# Substitutions in a minibinder against a Microviridae DNA binding protein

Target, a DNA binding protein from unclassified Microviridae (possibly one domain of it): MILKVFTVYDSKVEAFLPPFFMKSKGEAVRGFTEVCNDSKSNFFKYPEDYTLFEVGSFDDATGKFDLHKTLVSIGLGVEFKKVADAKA

Starting design, a 90-residue helical minibinder: SKIRKKMRKILRRLIRIIDIQIKTGKQDKRELQKLIDFLNELEEEIDDEEEQKLYFKILKIYYLVKAAKKNDTAKLRKIKREAKKVLKEL

This is the structural model for those sequences.
């Protein structure tokens, strides 16, 4: 099965968090959104400091990574927090 | 360098978006889309660790501008100050 590989950049530390795997970008975005809205998380506390990236894929049948030539940014944590004046 | 010239151009365009939004309350979403496309293309050209760190600073500024509330002039001025700071590093 081909899994997609994601990571988060922490701009205060200037480093990436350990990568994680999801079946789809949609699942990664859902998970990132959940942590950005979890009041116990650093993503909730400091949403301006965390950027979600897609890095590539991993084939669990072969153990091989197929990484993107470039990091593909998905968004910054502030974009995923619930907003009181979200569009009508 | 050519990469740094492109980085300066992107930052100046972001500052212009901020200035217009402070004056008019309107965000130029079309220009923001052009800037993220340009940032994605620029990332392909970067192979130096220092330029990569500068790239992430500019990318963060882009997302902060994109996420800023239309009327939040205090936040927009803070983002503009950070953008000018990065511009001086280039």
């Amino acid at each position: 099965m081909i899994l997609k590989v994601f990571t988060v950049y922490d701009s205060k530390v200037e480093a990436f968090l350990p990568p994680f795997f999801m079946k789809s970008k949609g699942e990664a975005v859902r998970g990132f959104t959940e942590v950005c809205n979890d009041s116990k998380s650093n993503f909730f506390k400091y949403p301006e400091d965390y950027t979600l990236f897609e890095v590539g894929s991993f084939d669990d049948a072969t153990g091989k990574f197929d990484l993107h030539k470039t990091l593909v940014s998905i968004g910054l944590g502030v974009e995923f927090k619930k907003v009181a004046d979200a569009k009508a | 360098s050519k990469i740094r010239k492109k980085m300066r151009k992107i930052l100046r365009r972001l500052i212009r978006i901020i200035d217009i939004q402070i004056k008019t309350g309107k965000q130029d979403k079309r220009e923001l889309q052009k800037l993220i496309d340009f940032l994605n293309e620029l990332e392909e050209e970067i192979d130096d660790e220092e330029e990569q760190k500068l790239y992430f600073k500019i990318l963060k500024i882009y997302y902060l501008v994109k996420a800023a509330k239309k009327n939040d002039t205090a936040k927009l001025r803070k983002i503009k100050r950070e953008a000018k700071k990065v511009l001086k590093e280039l």

The site centres on the target's strand residues Tyr9, Phe16, Phe53 and Ser73 to Leu76. Around them lie the acidic Glu14, Glu48, Asp49 and Glu79, and a loop bearing Thr70 and Leu71. The binder meets this surface mainly through helix 3, flanked by helices 2 and 4. All structures and outcomes here are model predictions, unverified by experiment.

## Step 1: F56R and A67I

In the binder's helix 3, Phe56 rests on the target's Tyr9, Phe16, Phe53 and Leu71, while Ala67 grazes Val78 and Glu79. The variant scores far below the starting design. The model cannot place it reliably, perhaps because charged arginine suits an aromatic patch poorly, though the bulkier isoleucine may contribute.

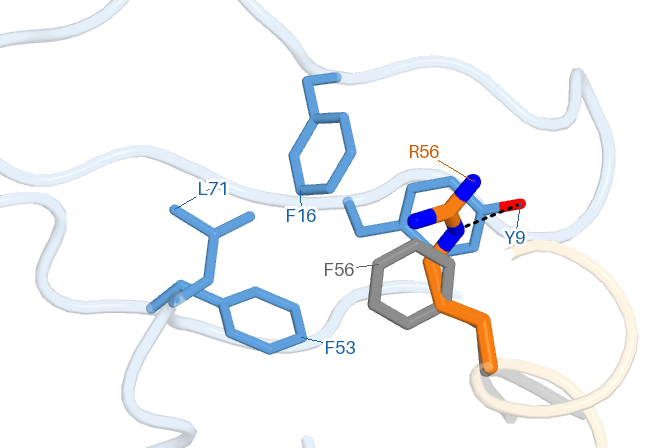
F56R by the target's Tyr9, Phe16, Phe53 and Leu71, with the old side chain gray, the new one orange and target residues blue. Throughout, dashed lines are the polar contacts of just the one model drawn; the description keeps to bonds found in a majority of the models.

## Step 2: F56I and A67S

The same positions now take isoleucine and serine. Predicted affinity is lower than at the start, again without a dependable binding mode. Isoleucine is hydrophobic, but may not cover the patch as a flat ring does.

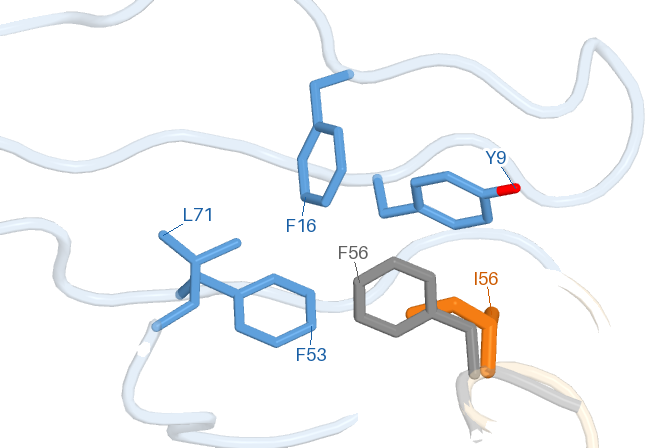
F56I by the target's Tyr9, Phe16, Phe53 and Leu71.

## Step 3: Q27K and K69Y

Both are binder loop positions: Gln27 has no lasting target contact, and Lys69 brushes the target's Val83. Predicted affinity is higher, and both substitutions carry forward. Lys27 and Tyr69 touch no more than their predecessors. The binder's Lys53 gains packing against the target's Glu14, but the contacts offer no clear explanation.

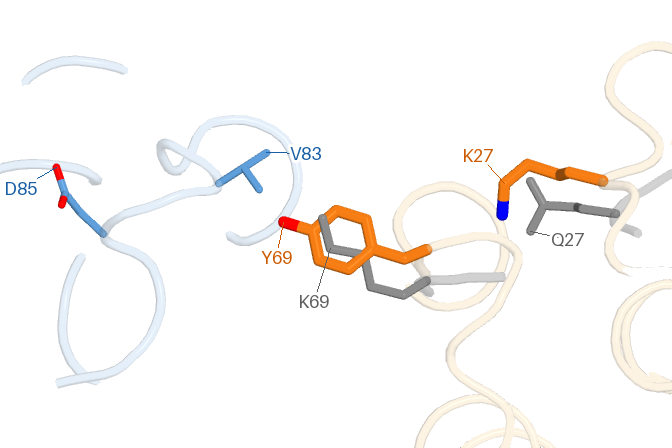
K69Y and Q27K, with the target's Val83 and Asp85.

## Step 4: K29R and E43Q

In helix 2, Lys29 makes no stable target contact, while Glu43 lies against the target's Thr70 and hydrogen-bonds to the Leu71 backbone. This pair scores far above the best design so far and is kept. Gln43 retains those contacts and Arg29 adds none; the binder's Phe56 and Leu59 lose contact with Leu71 and Ser73, respectively. Shedding a negative charge near an acidic site may help, but neither substitution is tested alone.

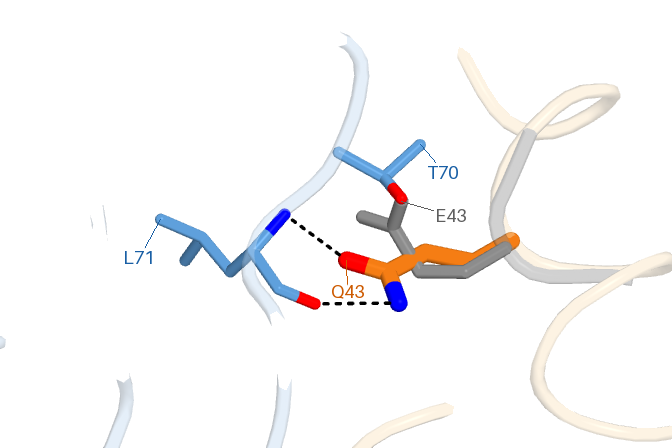
E43Q by the target's Thr70 and Leu71.

## Step 5: Q43M and F56R

Gln43 engages the target's Thr70 and Leu71, and Phe56 covers Tyr9, Phe16 and Phe53. The result scores below the best design so far, which remains the step 4 design. Met43 lacks the backbone hydrogen bond, Arg56 misses Phe53, and the binder's Lys53 loses its salt bridge to Glu14. Any of these could account for the drop.

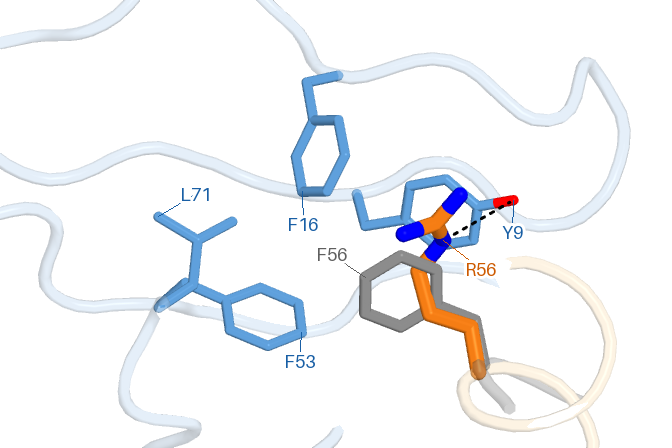
F56R with the target's Tyr9, Phe16, Phe53 and Leu71.

## Step 6: K53N and K57Q

On helix 3, Lys53 forms a salt bridge with the target's Glu14, which Lys57 only skims. Predicted affinity comes out lower, and the pair is dropped. Asn53 still touches Glu14 and hydrogen-bonds to Tyr9, but this probably cannot replace the charge pairing.

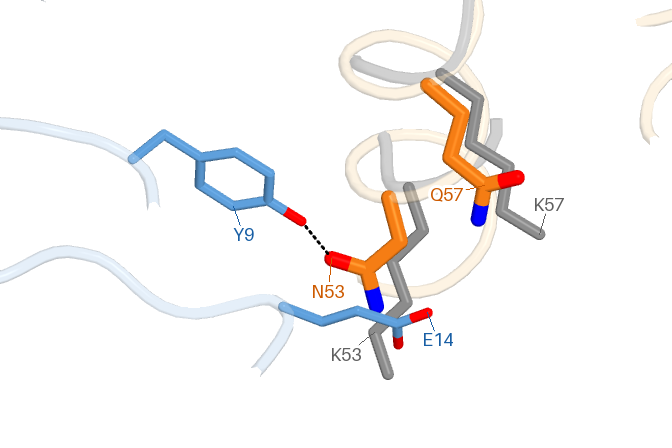
K53N and K57Q by the target's Tyr9 and Glu14.

## Step 7: Y63W and L64V

Helix 3's Tyr63 hydrogen-bonds to the target's Ser73 and lies across Gly75, Leu76 and Glu79; Leu64 leans on Glu48 and Leu76. The variant falls far below the best design so far. No reliable complex emerges. A larger ring beside a shorter, branched side chain may spoil the fit around Leu76.

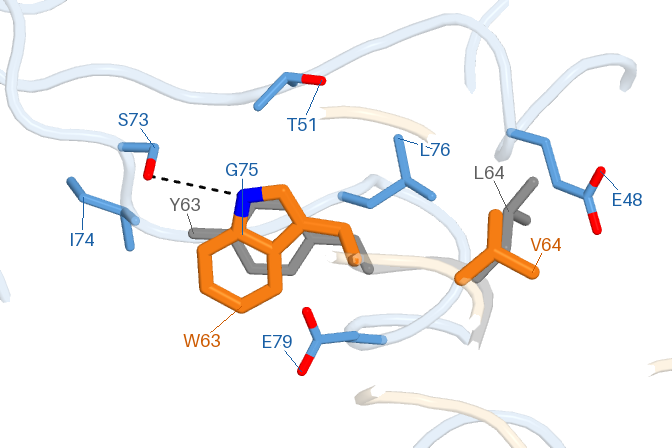
Y63W and L64V by the target's Glu48, Ser73, Gly75, Leu76 and Glu79.

## Step 8: K60E and A67N

Lys60, in helix 3, forms a salt bridge with the target's Asp49 and hydrogen-bonds to Ser11 and the Glu48 backbone, despite the like charge of nearby Lys12. Ala67 sits at the site's edge. Predicted affinity is much lower. Glu60 keeps the Ser11 bond but brings negative charge close to Asp49, a likely penalty that Asn67's packing on Glu79 does not appear to offset.

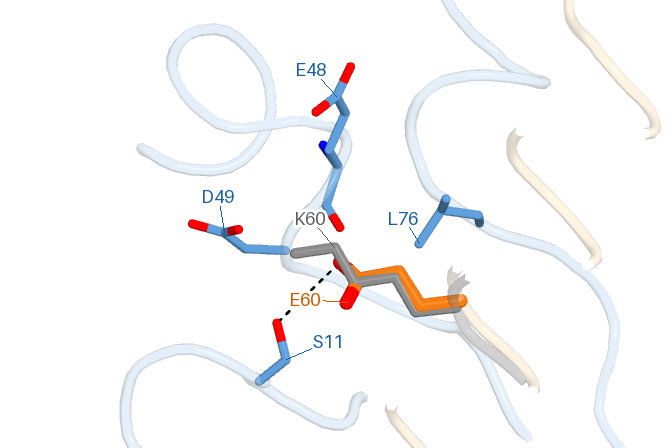
K60E by the target's Ser11, Glu48, Asp49 and Leu76.

## Step 9: I36N and Y63M

Ile36 in helix 2 just reaches the target's Ser73, the hydrogen-bond partner of Tyr63. This design scores far below the best so far. Asn36 loses touch with the target, while Met63 contacts Thr51, Ser73, Gly75 and Leu76 but gives up the hydrogen bond and Glu79. Hydrophobic contact alone may be insufficient here.

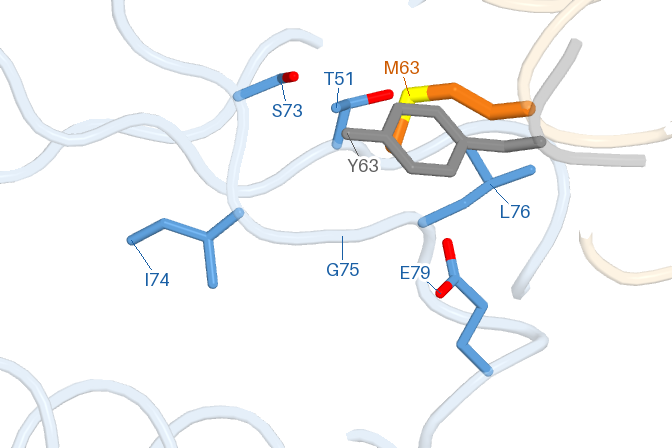
Y63M by the target's Thr51, Ser73, Gly75, Leu76 and Glu79.

## Step 10: F56L and Y63S

These substitutions replace the binder's rings over the target's aromatic patch and its Ser73 to Leu76 strand. Lower predicted affinity follows. Leu56 keeps the partners of Phe56, whereas Ser63 reaches only Leu76, so the uncovered strand is a plausible cause.

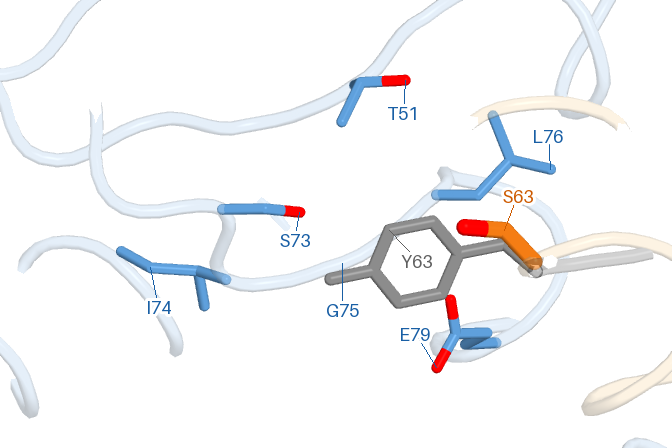
Y63S by the target's Ser73, Gly75, Leu76 and Glu79.

## Step 11: L59E and K75Y

Leu59 in helix 3 sits against the target's Phe53, and Lys75 in helix 4 forms a salt bridge with Glu48. The pair scores below the best design so far. Glu59 trades its packing for a hydrogen bond to Ser73, and Tyr75 finds no lasting partner. That bond seems a poor return for a hydrophobic contact and a salt bridge.

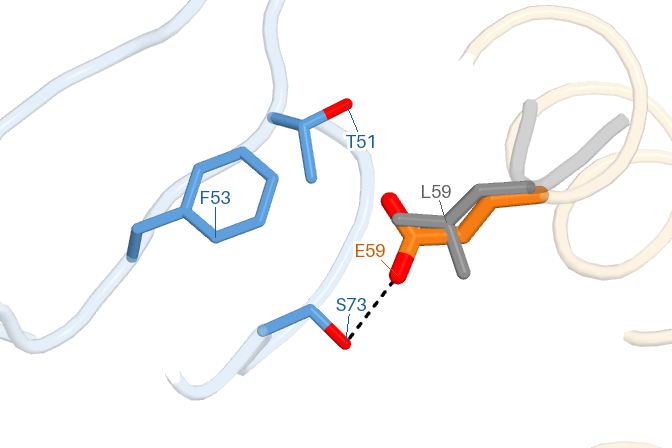
L59E by the target's Thr51, Phe53 and Ser73.

## Step 12: E44S and Y63W

Glu44 in helix 2 rests against the target's Lys69 and Thr70, and Tyr63 spans the strand around Gly75. Predicted affinity is far lower. Ser44 hardly reaches the loop. Trp63 keeps the packing and adds Ile74 but lacks the Ser73 hydrogen bond, which again suggests, without isolating it, a role for tyrosine's hydroxyl.

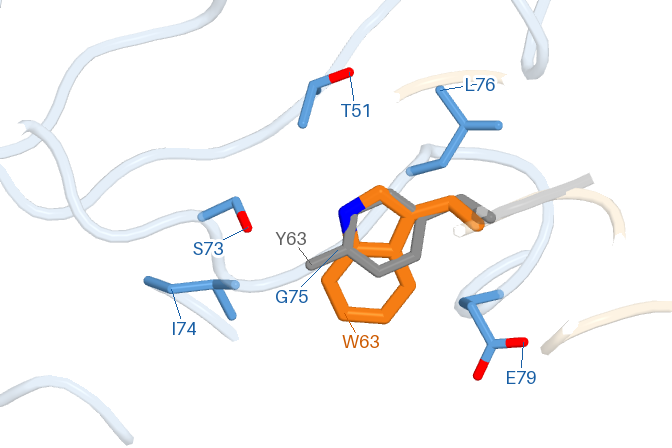
Y63W by the target's Ser73, Ile74, Gly75, Leu76 and Glu79.

## Step 13: E50K and Y69K

Glu50 in helix 3 has no regular target partner, and the binder's Tyr69, grazing the target's Val83, reverts to lysine. Predicted affinity is about the same, so the step 4 design stays. Lys50 also lacks a partner, and Lys69 merely brushes Ala86. Unless the effects cancel, neither position matters much.

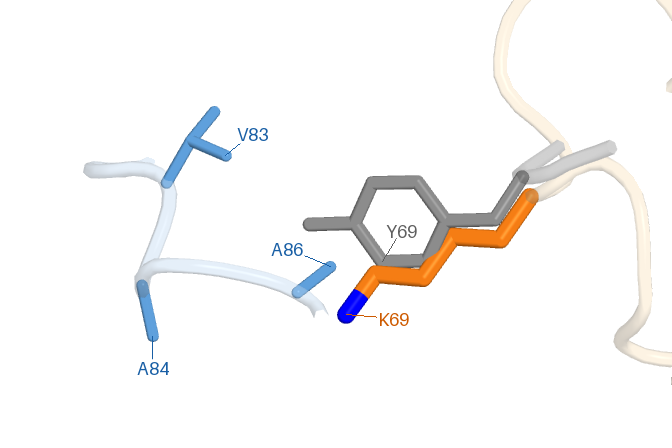
Y69K by the target's Val83, Ala84 and Ala86.

## Step 14: F56Y and K60H

Phe56 covers the target's aromatic patch, and Lys60 links Ser11, Glu48 and Asp49. The variant scores below the best design so far. Tyr56 keeps the aromatic contacts, and His60 keeps the Glu48 backbone bond but loses the Asp49 salt bridge and Ser11 hydrogen bond. The binder's Lys57 takes over Glu14 from Lys53. Weaker polar pairing at position 60 is a likely cost.

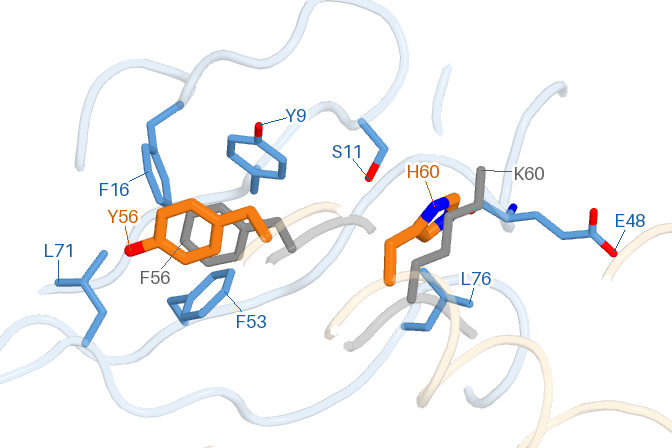
K60H and F56Y by the target's Tyr9, Ser11, Phe16, Glu48 and Phe53.

## Step 15: L64G and Y69W

Leu64 contacts the target's Glu48 and Leu76, while Tyr69 lightly touches Val83. Predicted affinity drops sharply. Gly64 scarcely meets Leu76, Trp69 has no stable contact, and the binder's Lys60 and Lys75 lose their polar links to Glu48. Glycine probably leaves a gap and may loosen helix 3.

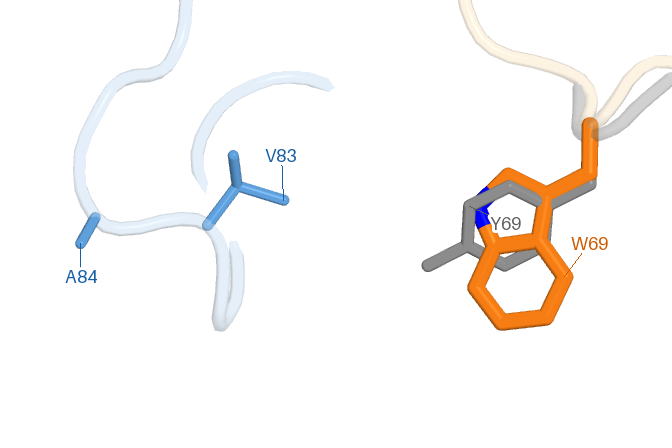
Y69W by the target's Val83 and Ala84.

## Step 16: Q43S and L64G

Gln43 holds the target's Thr70 and Leu71, and Leu64 rests on Glu48 and Leu76. This combination lands far below the best design so far. Its placement is uncertain, but shortening both side chains plausibly removes support at separate parts of the site.

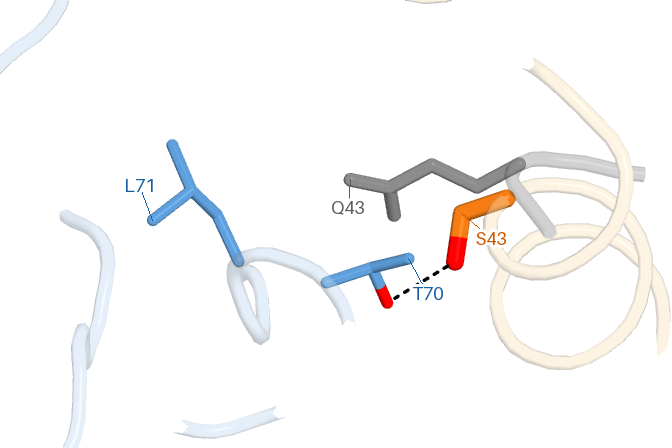
Q43S by the target's Thr70 and Leu71.

## Step 17: Y63K and L64I

Tyr63 and Leu64 both contact the target's Leu76. With lysine and isoleucine there, predicted affinity is much lower. The model settles on no trustworthy complex. Lysine lacks the ring and hydroxyl, and isoleucine's branching may fit less well than leucine's.

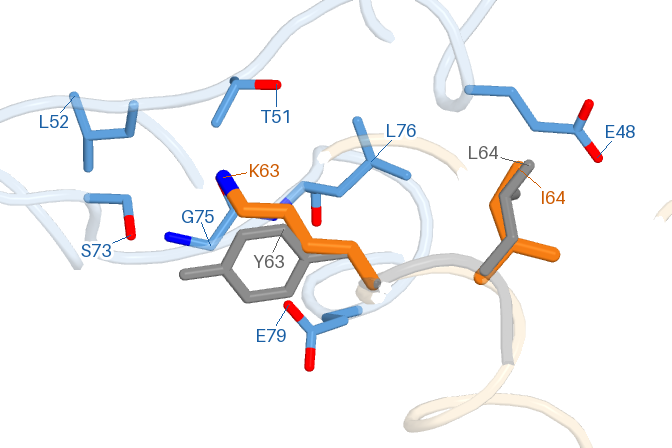
Y63K and L64I laid onto the earlier design's pose, by the target's Glu48, Ser73, Gly75, Leu76 and Glu79.

## The resulting design

The best overall is the step 4 design, carrying Q27K, K29R, E43Q and K69Y. It scores far above the start, with a confidently predicted interface.

Final sequence: SKIRKKMRKILRRLIRIIDIQIKTGKKDRRELQKLIDFLNELQEEIDDEEEQKLYFKILKIYYLVKAAYKNDTAKLRKIKREAKKVLKEL

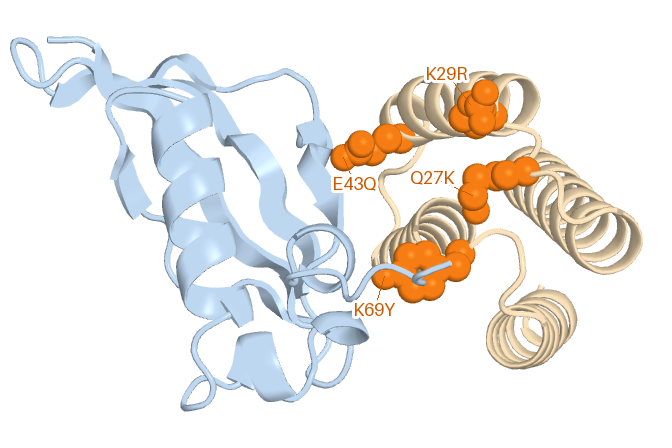
The whole final complex, with the target pale blue, the binder pale orange and side chains that differ from the start as orange spheres.

## What this target wants

The predictions favor a hydrophobic centre on binder helix 3: Phe56 over the target's Tyr9, Phe16 and Phe53, Leu59 on Phe53, Tyr63 along the strand with its hydrogen bond to Ser73, and Leu64 against Leu76. Every variant altering one of these scores lower, although each carries a second substitution.

Around that centre they favor positive side chains, with the binder's Lys53, Lys60, Lys66 and Lys75 meeting the target's Glu14, Asp49, Glu79 and Glu48, respectively. On helix 2, they favor Gln43 bonding to the target's Leu71 backbone, and Glu44 reaching its Lys69 and Thr70. Binder positions 50 and 69 appear more tolerant.

The predictions argue against negative charge near the target's Asp49, charged residues in the hydrophobic centre, replacing either central ring, and shrinking or reshaping Leu64.